# Nanobody design against a Bacillales AMP-binding enzyme C-terminal domain-containing protein

Target sequence: MAKQDEDGYVYIVGRKKEMIITGGENVYPQEIEFWLSEHEAIEEAAVIGLPDDLWGEAVTAFIVAKGILEQDELKEYCRKKLASYKIPKHFIYLEELPKTEVGKINKKELAATGIKQLKIKS

Starting nanobody (VHH): QVQLQESGGGLVQAGGSLRLSCAASGSIDRFRWAGWYRQAPGKQRELVAVILDYGEVYADSVKGRFTISRDNAKNTVYLQMDSLRPEDTAVYYCNAVIEGYGAGSYWGQGTQVTVSS

Predicted complex (target, then binder):
């Protein structure tokens, strides 16, 4: 999706139902996914909000990396273009992203994986 | 002001069932997601179940026994708890993120569930 602001700039927004609300701020995963996809060491990336008792939702990135890619390096890369509240709180590395039968990212499986791996605590 | 109100807790024998409800008071547009956490005495609070636009996610310890659902017309989230065990004894807390009118992250005050053997 694309929007035009009052100054004529066009920017990419995601679908509203995929929007993440973190710390009271609205975040569209597609903006973050696009920036992550520009990193040469990232093969695939998907971003969702996971339940978090401090933030409401925590921005969480799932990364399929082509090699060694440290979390601190990814956070610094995100700081180059993303406002601080959009930077993922968690980076989860996977060998592959789960897909539906039609080939789309399976966000339900991502959520289940993220909740289990992070051992989300209150 | 928006408040979450839990109900449906109580004392039940092992193998029994309870249905918890979490209703938002005040004017809201909708739950973006809602979930249930529980805390037993002396333990950390743990996630039990969450319902998101992507579907439902359950803790391994309750999968197959508990079912989370929501009724958007009533601004209410439910946790159907079947085949209850003594280890399910805890205070159960509702947590939700509301979008649109009434936006924010909210917690209920908790409802006690006690499962006797």
């Amino acid at each position: 999706m694309a929007k035009q602001d009052e100054d004529g700039y066009v920017y990419i927004v995601g679908r509203k139902k995929e929007m993440i609300i973190t710390g009271g701020e609205n975040v569209y995963p597609q903006e973050i996914e696009f920036w992550l996809s520009e990193h040469e060491a990232i093969e695939e990336a998907a971003v969702i909000g996971l339940p978090d008792d401090l933030w409401g939702e925590a921005v969480t990135a799932f990364i399929v990396a082509k090699g060694i890619l440290e979390q601190d390096e990814l956070k610094e890369y995100c700081r180059k273009k993303l406002a601080s509240y959009k930077i993922p709180k968690h980076f989860i590395y996977l060998e592959e992203l789960p897909k539906t039968e039609v080939g789309k990212i399976n966000k339900k499986e991502l959520a289940a994986t993220g909740i289990k791996q992070l051992k989300i605590k209150s | 002001q928006v408040q979450l109100q839990e109900s449906g807790g109580g004392l039940v024998q092992a193998g029994g069932s309870l249905r918890l409800s979490c209703a938002a008071s005040g004017s809201i547009d909708r739950f973006r997601w809602a979930g249930w956490y529980r805390q037993a005495p002396g333990k950390q609070r743990e996630l039990v179940a969450v319902i998101l636009d992507y579907g439902e996610v359950y803790a391994d310890s309750v999968k197959g026994r508990f079912t989370i659902s929501r009724d958007n017309a009533k601004n209410t989230v439910y946790l159907q708890m079947d085949s209850l065990r003594p280890e399910d004894t805890a205070v159960y807390y509702c947590n939700a993120v509301i979008e649109g009118y009434g936006a924010g992250s909210y917690w209920g005050q908790g409802t006690q569930v006690t499962v006797s053997s």

The site on the target spans strands carrying Ile21, Ile48, Pro51 and Glu57, a loop around Asp53 and Gly56, and a helical stretch from Lys107 to Lys116. Numbering runs sequentially along each chain, without an antibody scheme. All structures and outcomes here are computed, and none has been tested in the laboratory.

At the start, binder Arg32 in CDR1 forms a salt bridge with target Glu57, hydrogen bonds to the target backbone at Lys17 and Met19, and lies against target Met19 and Ile21. Binder Trp33 rests on target Pro51 and Glu57. CDR2 reaches the helical stretch through Tyr54 and Val57, while Val97 in CDR3 meets target Ile21 and Gly56. In the binder framework, Asp60 pairs with target Lys116 and Trp107 leans on target Asp53. Each step modifies the current lead, initially this design, and is compared with it.

Step 1. Val50Ile performs on a par with the current lead in silico. This CDR2 residue sits against target Pro51 with either side chain. Isoleucine keeps valine's branched, nonpolar character, and its extra carbon apparently fits without adding anything useful. Val50 stays.

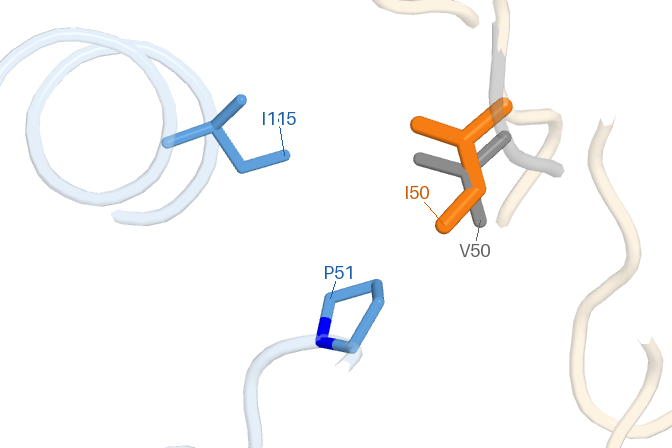
Val50Ile near target Pro51 and Ile115, with the old side chain in gray, the new one in orange and target residues in blue. Dashes in these pictures mark polar contacts in a single prediction; the discussion ignores those that don't recur across predictions.

Step 2. Glu56Asp leaves in silico performance essentially unchanged, and the lead keeps its glutamate. Both acids at this CDR2 position only graze target Lys108. Shortening the side chain preserves the charge, and there seems to be little contact to lose.

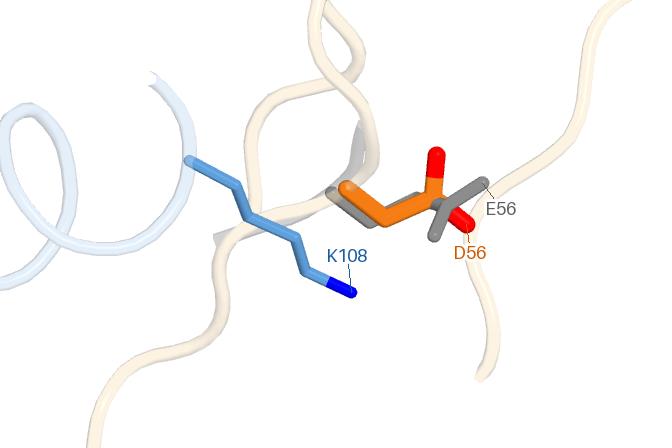
Glu56Asp beside target Lys108.

Step 3. Leu52Thr + Tyr101Gly outperforms the current lead in silico by a wide margin, and both replacements are carried forward. Binder Leu52 in CDR2 only brushes target Pro51 and Ala111, and the smaller threonine has no lasting contact. Position 101 in CDR3 makes none as either tyrosine or glycine. The nanobody, however, settles differently. Its Trp33 gains target Leu50 and Ile115, and its Arg32 now lies along target Glu57. In exchange, binder Val57 leaves target Ile115, Asp60 loses its salt bridge to target Lys116, and Trp107 leaves target Asp53. Shedding bulk may let CDR1 seat better, but the contributions of the replacements cannot be separated.

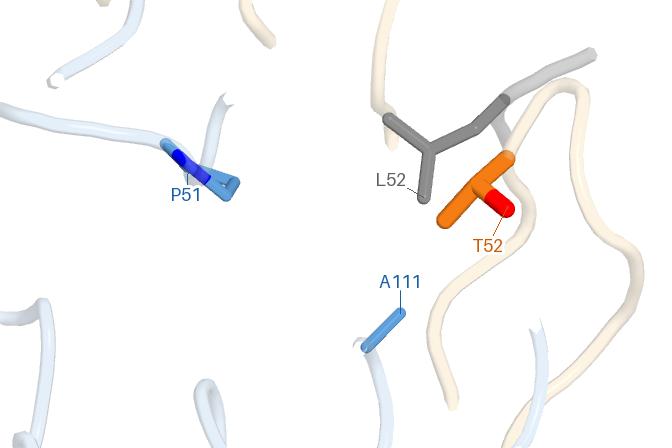
Leu52Thr with target Pro51 and Ala111.

Step 4. Val50Tyr underperforms in silico and is dropped. In the current lead, binder Val50 touches target Ile115. Tyrosine meets target Pro51 instead, and binder Trp33 picks up target Gly49. Since isoleucine was tolerated earlier, this spot probably suits a compact aliphatic group better than a long ring with a polar tip.

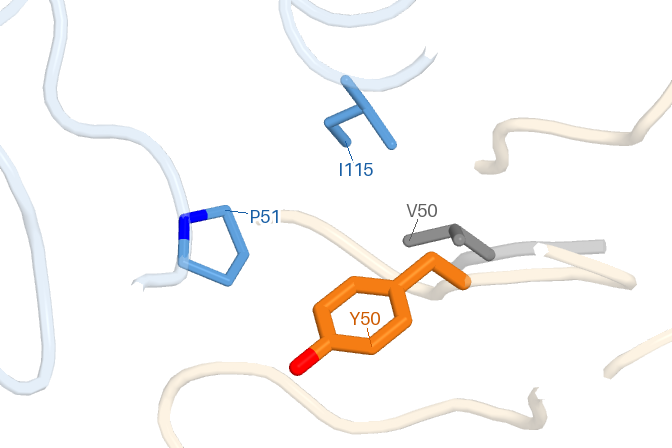
Val50Tyr with target Pro51 and Ile115.

Step 5. Arg32Tyr underperforms heavily in silico and is discarded. The CDR1 arginine hydrogen bonds to the backbone of target Met19, lies against target Ile21 and Glu57, and forms a salt bridge with that glutamate. With tyrosine, the nanobody cannot be placed reliably on the target. A ring can cover nonpolar surface, but it lacks the positive charge and flexible reach that these partners seem to require.

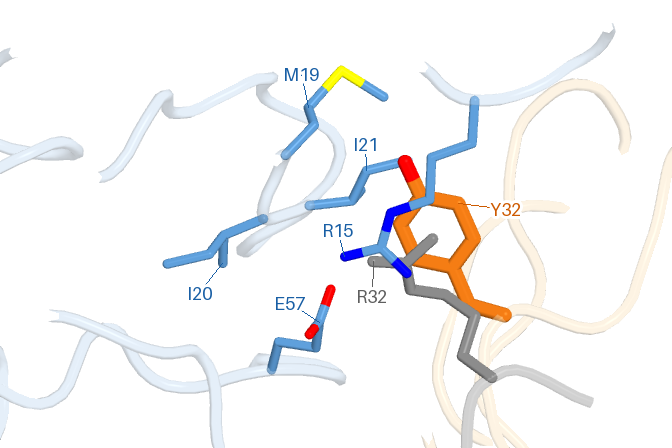
Arg32Tyr among target Arg15, Met19, Ile20, Ile21 and Glu57.

Step 6. Glu56Asp + Glu99Phe underperforms the current lead in silico, so neither is kept. Binder Asp56 makes a hydrogen bond to target Lys108 that involves the backbone, and Phe99 in CDR3 touches target Ile21 as the glutamate did. Meanwhile binder Arg32 loses target Ile21, and Val50 loses target Ile115. The phenyl ring may crowd the arginine away from Ile21. Glu56Asp was neutral in an earlier background, which casts suspicion on Phe99 without isolating it.

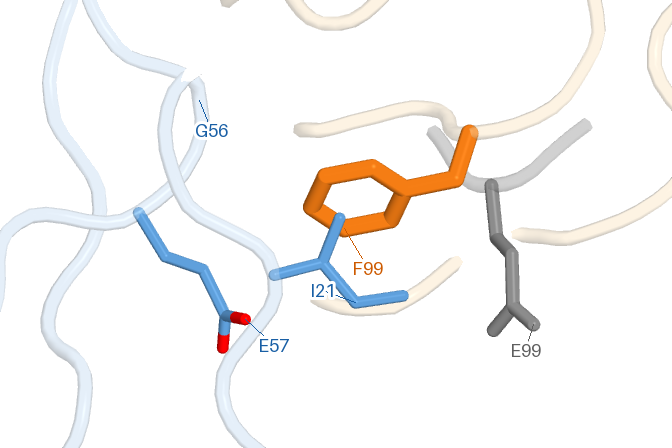
Glu99Phe near target Ile21, Gly56 and Glu57.

Step 7. Trp33Arg brings a large drop, underperforming in silico, and is set aside. The CDR1 tryptophan spreads over target Leu50, Pro51, Glu57, Ala111 and Ile115 and hydrogen bonds to Glu57. The arginine variant has no trustworthy docked position. Although arginine could in principle pair with the glutamate, a flexible, charged chain is probably a poor filler for this mostly nonpolar patch.

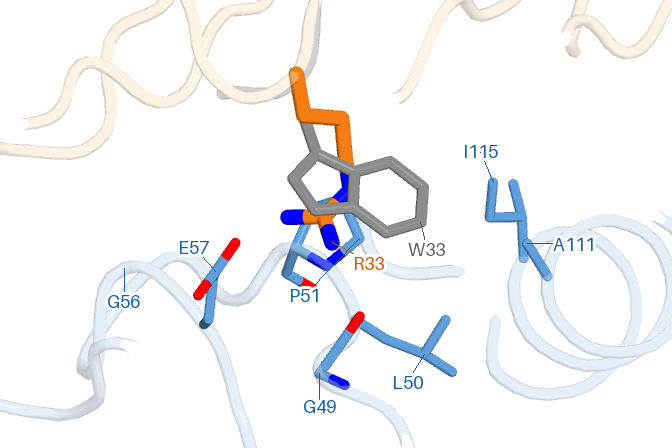
Trp33Arg, with the variant laid onto the earlier design's pose, among target Leu50, Pro51, Glu57, Ala111 and Ile115.

Step 8. Trp33Gln also underperforms by a wide margin in silico, and tryptophan stays. Again the placement of the nanobody is uncertain. Glutamine can donate a hydrogen bond, as the indole does to target Glu57, but has no broad face to lay over target Leu50 and Pro51. Because this side chain is neutral, the trouble with arginine is unlikely to be charge alone.

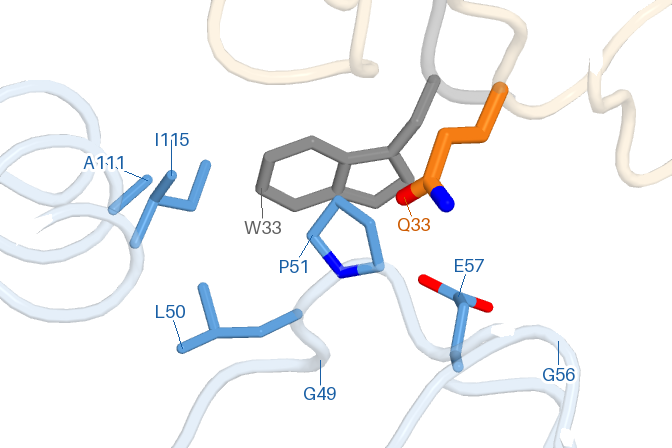
Trp33Gln among target Leu50, Pro51, Glu57, Ala111 and Ile115.

Step 9. Trp33Tyr underperforms in silico, though less severely, and is not adopted. Tyrosine keeps the contacts with target Leu50, Pro51 and Glu57, including a hydrogen bond to Glu57, and adds one to the backbone of target Gly49. It no longer reaches target Ala111 or Ile115. Binder Asp60 regains its salt bridge with target Lys116, while binder Tyr54 loses target Lys108. An aromatic ring thus appears to hold the complex together, with the larger indole better at spanning strand and helix.

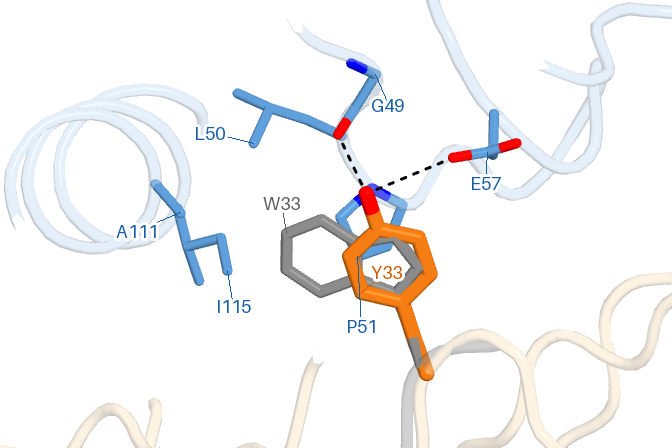
Trp33Tyr with target Gly49, Leu50, Pro51, Glu57, Ala111 and Ile115.

Step 10. Arg32Asn falls far behind the current lead, underperforming in silico, and is discarded. No dependable complex emerges. Asparagine can hydrogen bond, but it is uncharged and probably too short to link the backbone of target Met19 with target Glu57. Taken with the tyrosine result, this suggests that neither bulk nor polarity alone substitutes for arginine.

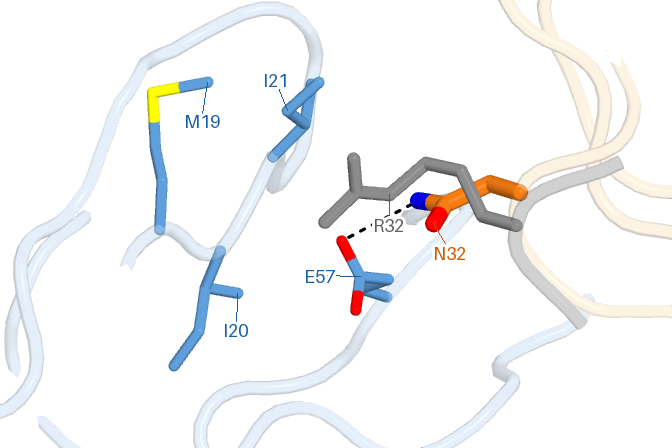
Arg32Asn near target Met19, Ile20, Ile21 and Glu57.

Step 11. Val50Pro + Glu56Phe underperforms sharply in silico, and the lead is unchanged. Beforehand, binder Val50 touches target Ile115 and binder Glu56 skims target Lys108. Afterwards, the model is too uncertain to assign contacts. Proline removes a backbone NH and may distort the strand at the base of CDR2, while phenylalanine puts a bulky nonpolar ring where an acid faced a lysine. Either or both could be responsible.

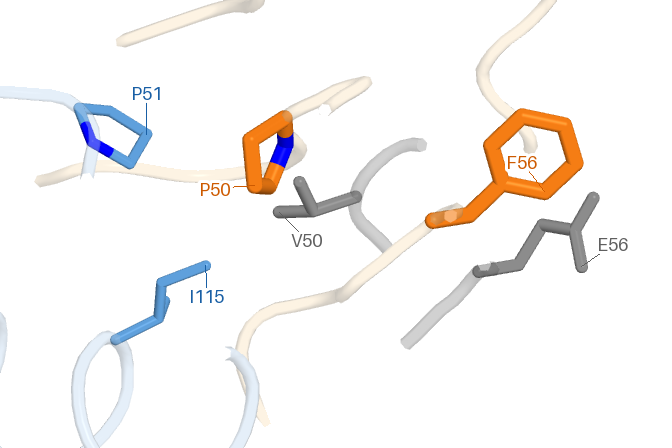
Val50Pro + Glu56Phe with target Pro51 and Ile115.

Step 12. Tyr58Thr roughly matches the current lead in silico and is not carried forward. Neither side chain at this CDR2 position holds a contact with the target, which plausibly explains the tolerance. Binder Val50 loses its contact with target Ile115 at no evident cost.

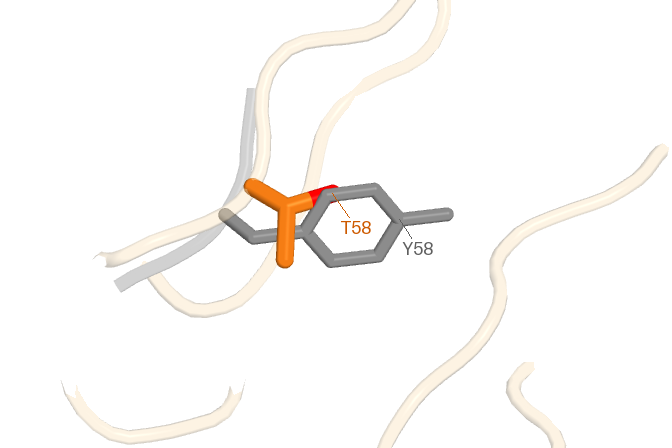
Tyr58Thr, with no target residue close enough to be drawn.

Step 13. Trp33Tyr + Ser105His underperforms greatly in silico, and both are dropped. In the lead, binder Ser105 in CDR3 sits against target Asp53, but the variant yields no reliable arrangement. Trp33Tyr alone cost less in this same lead and still docked, so histidine appears to add harm, at least alongside Tyr33. Its ring may be too large for the space beside the target loop.

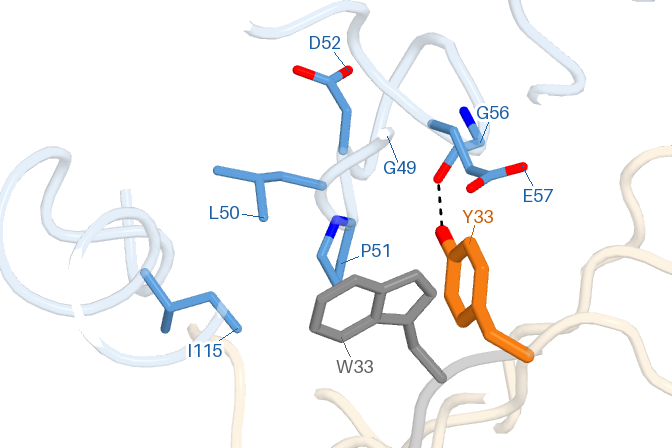
Trp33Tyr with target Gly49, Leu50, Pro51, Asp52, Gly56, Glu57 and Ile115.

Step 14. Ala103Pro strongly outperforms the current lead in silico and takes its place. The CDR3 alanine has no persistent contact, whereas proline rests against target Gly23 and forms a main-chain hydrogen bond with target Gly56. The nanobody also repositions. Binder Trp33 now hydrogen bonds to the backbone of target Gly56, giving up target Leu50 and its hydrogen bond to target Glu57. Binder Tyr54 gains a hydrogen bond to the backbone of target Gly49 and a contact with target Ala111. Binder Arg32 stops lying along target Glu57 but keeps the salt bridge. Proline restricts the backbone and may hold the glycine-rich CDR3 in a shape that suits the target loops, where glycine allows a close approach.

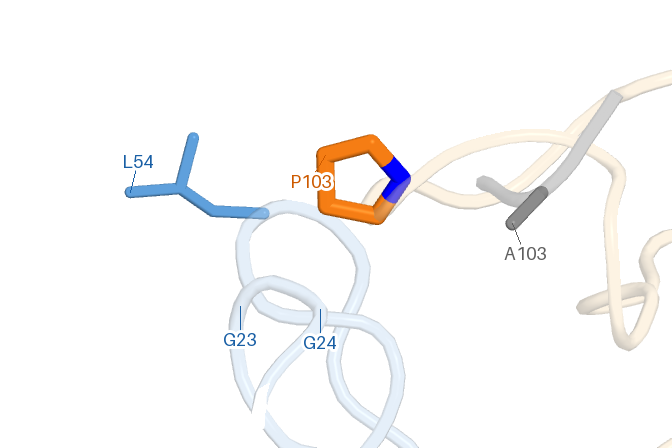
Ala103Pro, with the old binder laid onto the new pose, near target Gly23, Gly24 and Leu54.

Step 15. Asn95Phe + Ser105Gly underperforms in silico, so the lead retains both CDR3 residues. Binder Asn95 only just reaches target Asp53, and phenylalanine finds new nonpolar contacts with target Pro51 and Ile120. Binder Gly105 keeps the main-chain hydrogen bond to target Asp53 but loses serine's additional hydrogen bond and close fit. Binder Trp33 returns to target Leu50 and Glu57 and loses its bond to target Gly56, while Tyr54 lets go of target Gly49 and Ala111. The pair seems to undo much of the previous rearrangement, though neither replacement can be singled out.

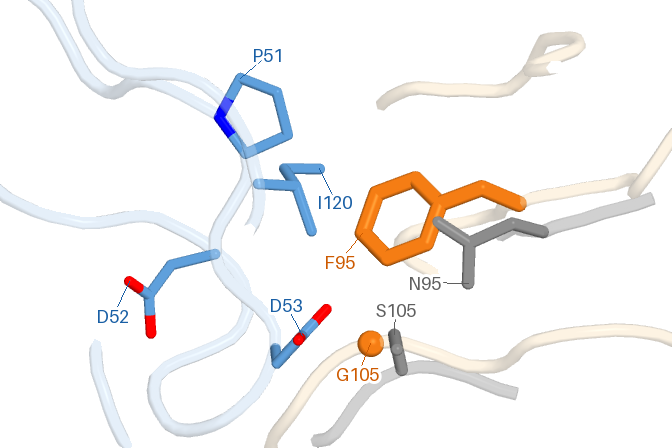
Ser105Gly + Asn95Phe with target Pro51, Asp52, Asp53 and Ile120.

Step 16. Val97Asn outperforms the current lead in silico and is carried forward. This CDR3 position touches target Gly56 both before and after, and binder Trp33 now lies against that glycine too. A small polar amide may suit the exposed backbone and nearby acids of the target loop better than valine does. No new hydrogen bond appears, however, so the contacts explain the gain only in part.

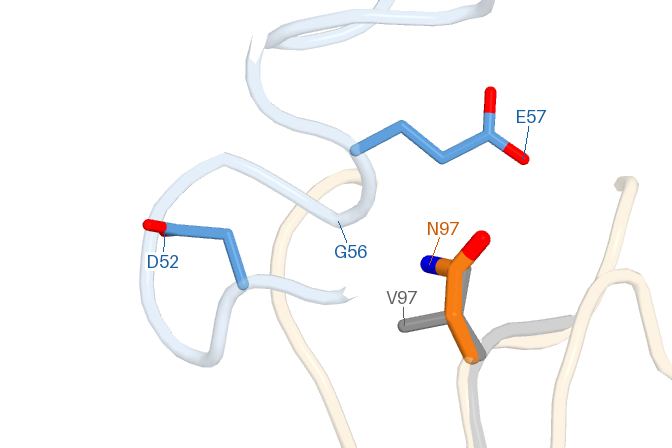
Val97Asn near target Asp52, Gly56 and Glu57.

Step 17. Glu56Ile makes no clear difference in silico, and glutamate stays. In the current lead, binder Glu56 forms a salt bridge with target Lys108, whereas isoleucine has no stable partner. The salt bridge apparently contributes little, as is common for surface charge pairs that compete with water.

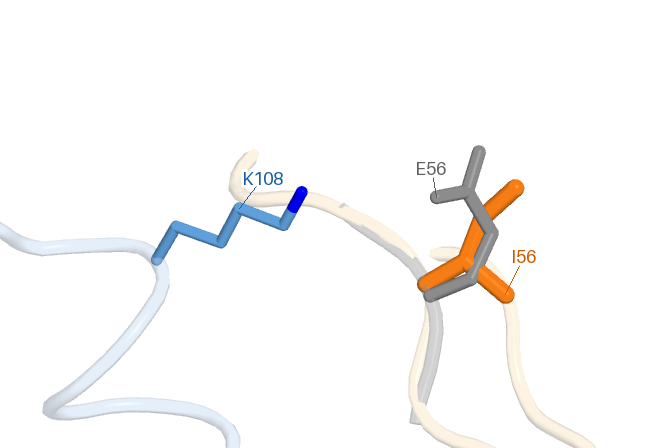
Glu56Ile beside target Lys108.

Step 18. Arg32Ser + Tyr54Arg underperforms drastically in silico and is discarded. The variant has no well-defined position on the target. Serine lacks the reach and charge with which binder Arg32 engages target Met19, Ile21 and Glu57. Binder Arg54 replaces a CDR2 ring that lies against target Ile48, Lys107 and Ala111 and bonds to the backbone of target Gly49, and it may bring positive charge close to the target's lysines. The other replacements of Arg32 were very costly on their own, so this step says little about position 54.

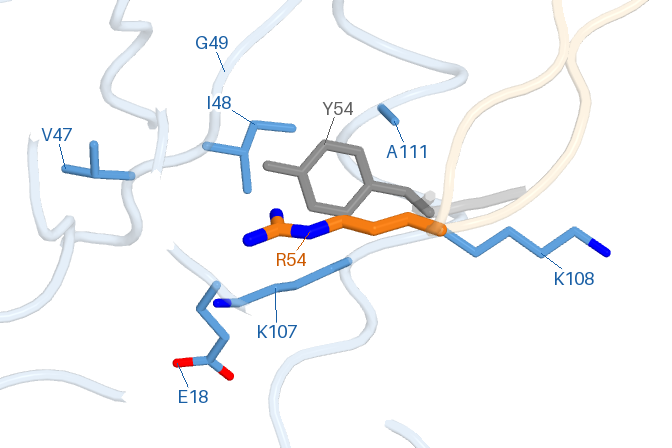
Tyr54Arg, with the variant laid onto the earlier design's pose, near target Ile48, Gly49, Lys107, Lys108 and Ala111.

The best design overall is the lead from step 16, carrying Leu52Thr + Val97Asn + Tyr101Gly + Ala103Pro. It far outperforms the starting nanobody in silico, and its interface is predicted with confidence.

Final sequence: QVQLQESGGGLVQAGGSLRLSCAASGSIDRFRWAGWYRQAPGKQRELVAVITDYGEVYADSVKGRFTISRDNAKNTVYLQMDSLRPEDTAVYYCNANIEGGGPGSYWGQGTQVTVSS

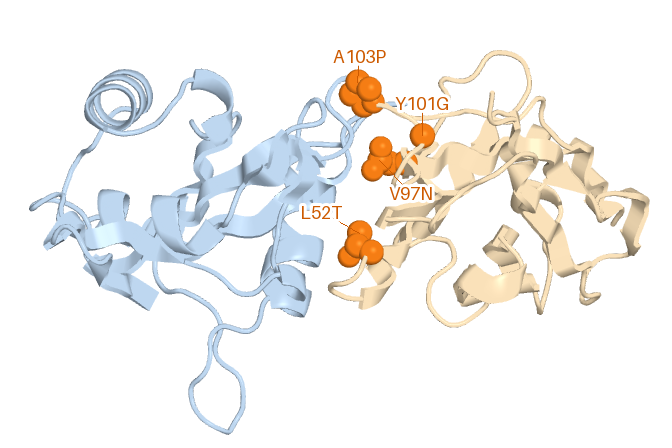
The whole final complex, with the target in pale blue, the binder in pale orange and the side chains that differ from the start as orange spheres.

The predictions favor a binder anchored by CDR1. Position 32 calls for arginine, which links the backbone of target Met19 to target Glu57 while lying against target Ile21. Position 33 calls for a large aromatic over target Pro51, with tryptophan preferred to tyrosine. In CDR2, the models favor a compact aliphatic residue at 50, near target Ile115. They retain Tyr54 against target Ile48, Gly49 and Ala111, and Val57 against the target helix, although neither was varied alone. In CDR3 they favor proline at 103 against target Gly23 and asparagine at 97 against target Gly56, and they keep Ser105 hydrogen bonded to target Asp53. The smaller Thr52 and Gly101 are supported only as a pair.

Binder positions 56 and 58 look more tolerant, and the salt bridge to target Lys108 appears dispensable. The predictions argue against replacing Arg32, removing the ring at 33 or placing tyrosine at 50. They also disfavor proline at 50 and added rings at 95, 99 or 105, with less certainty because each came with another replacement.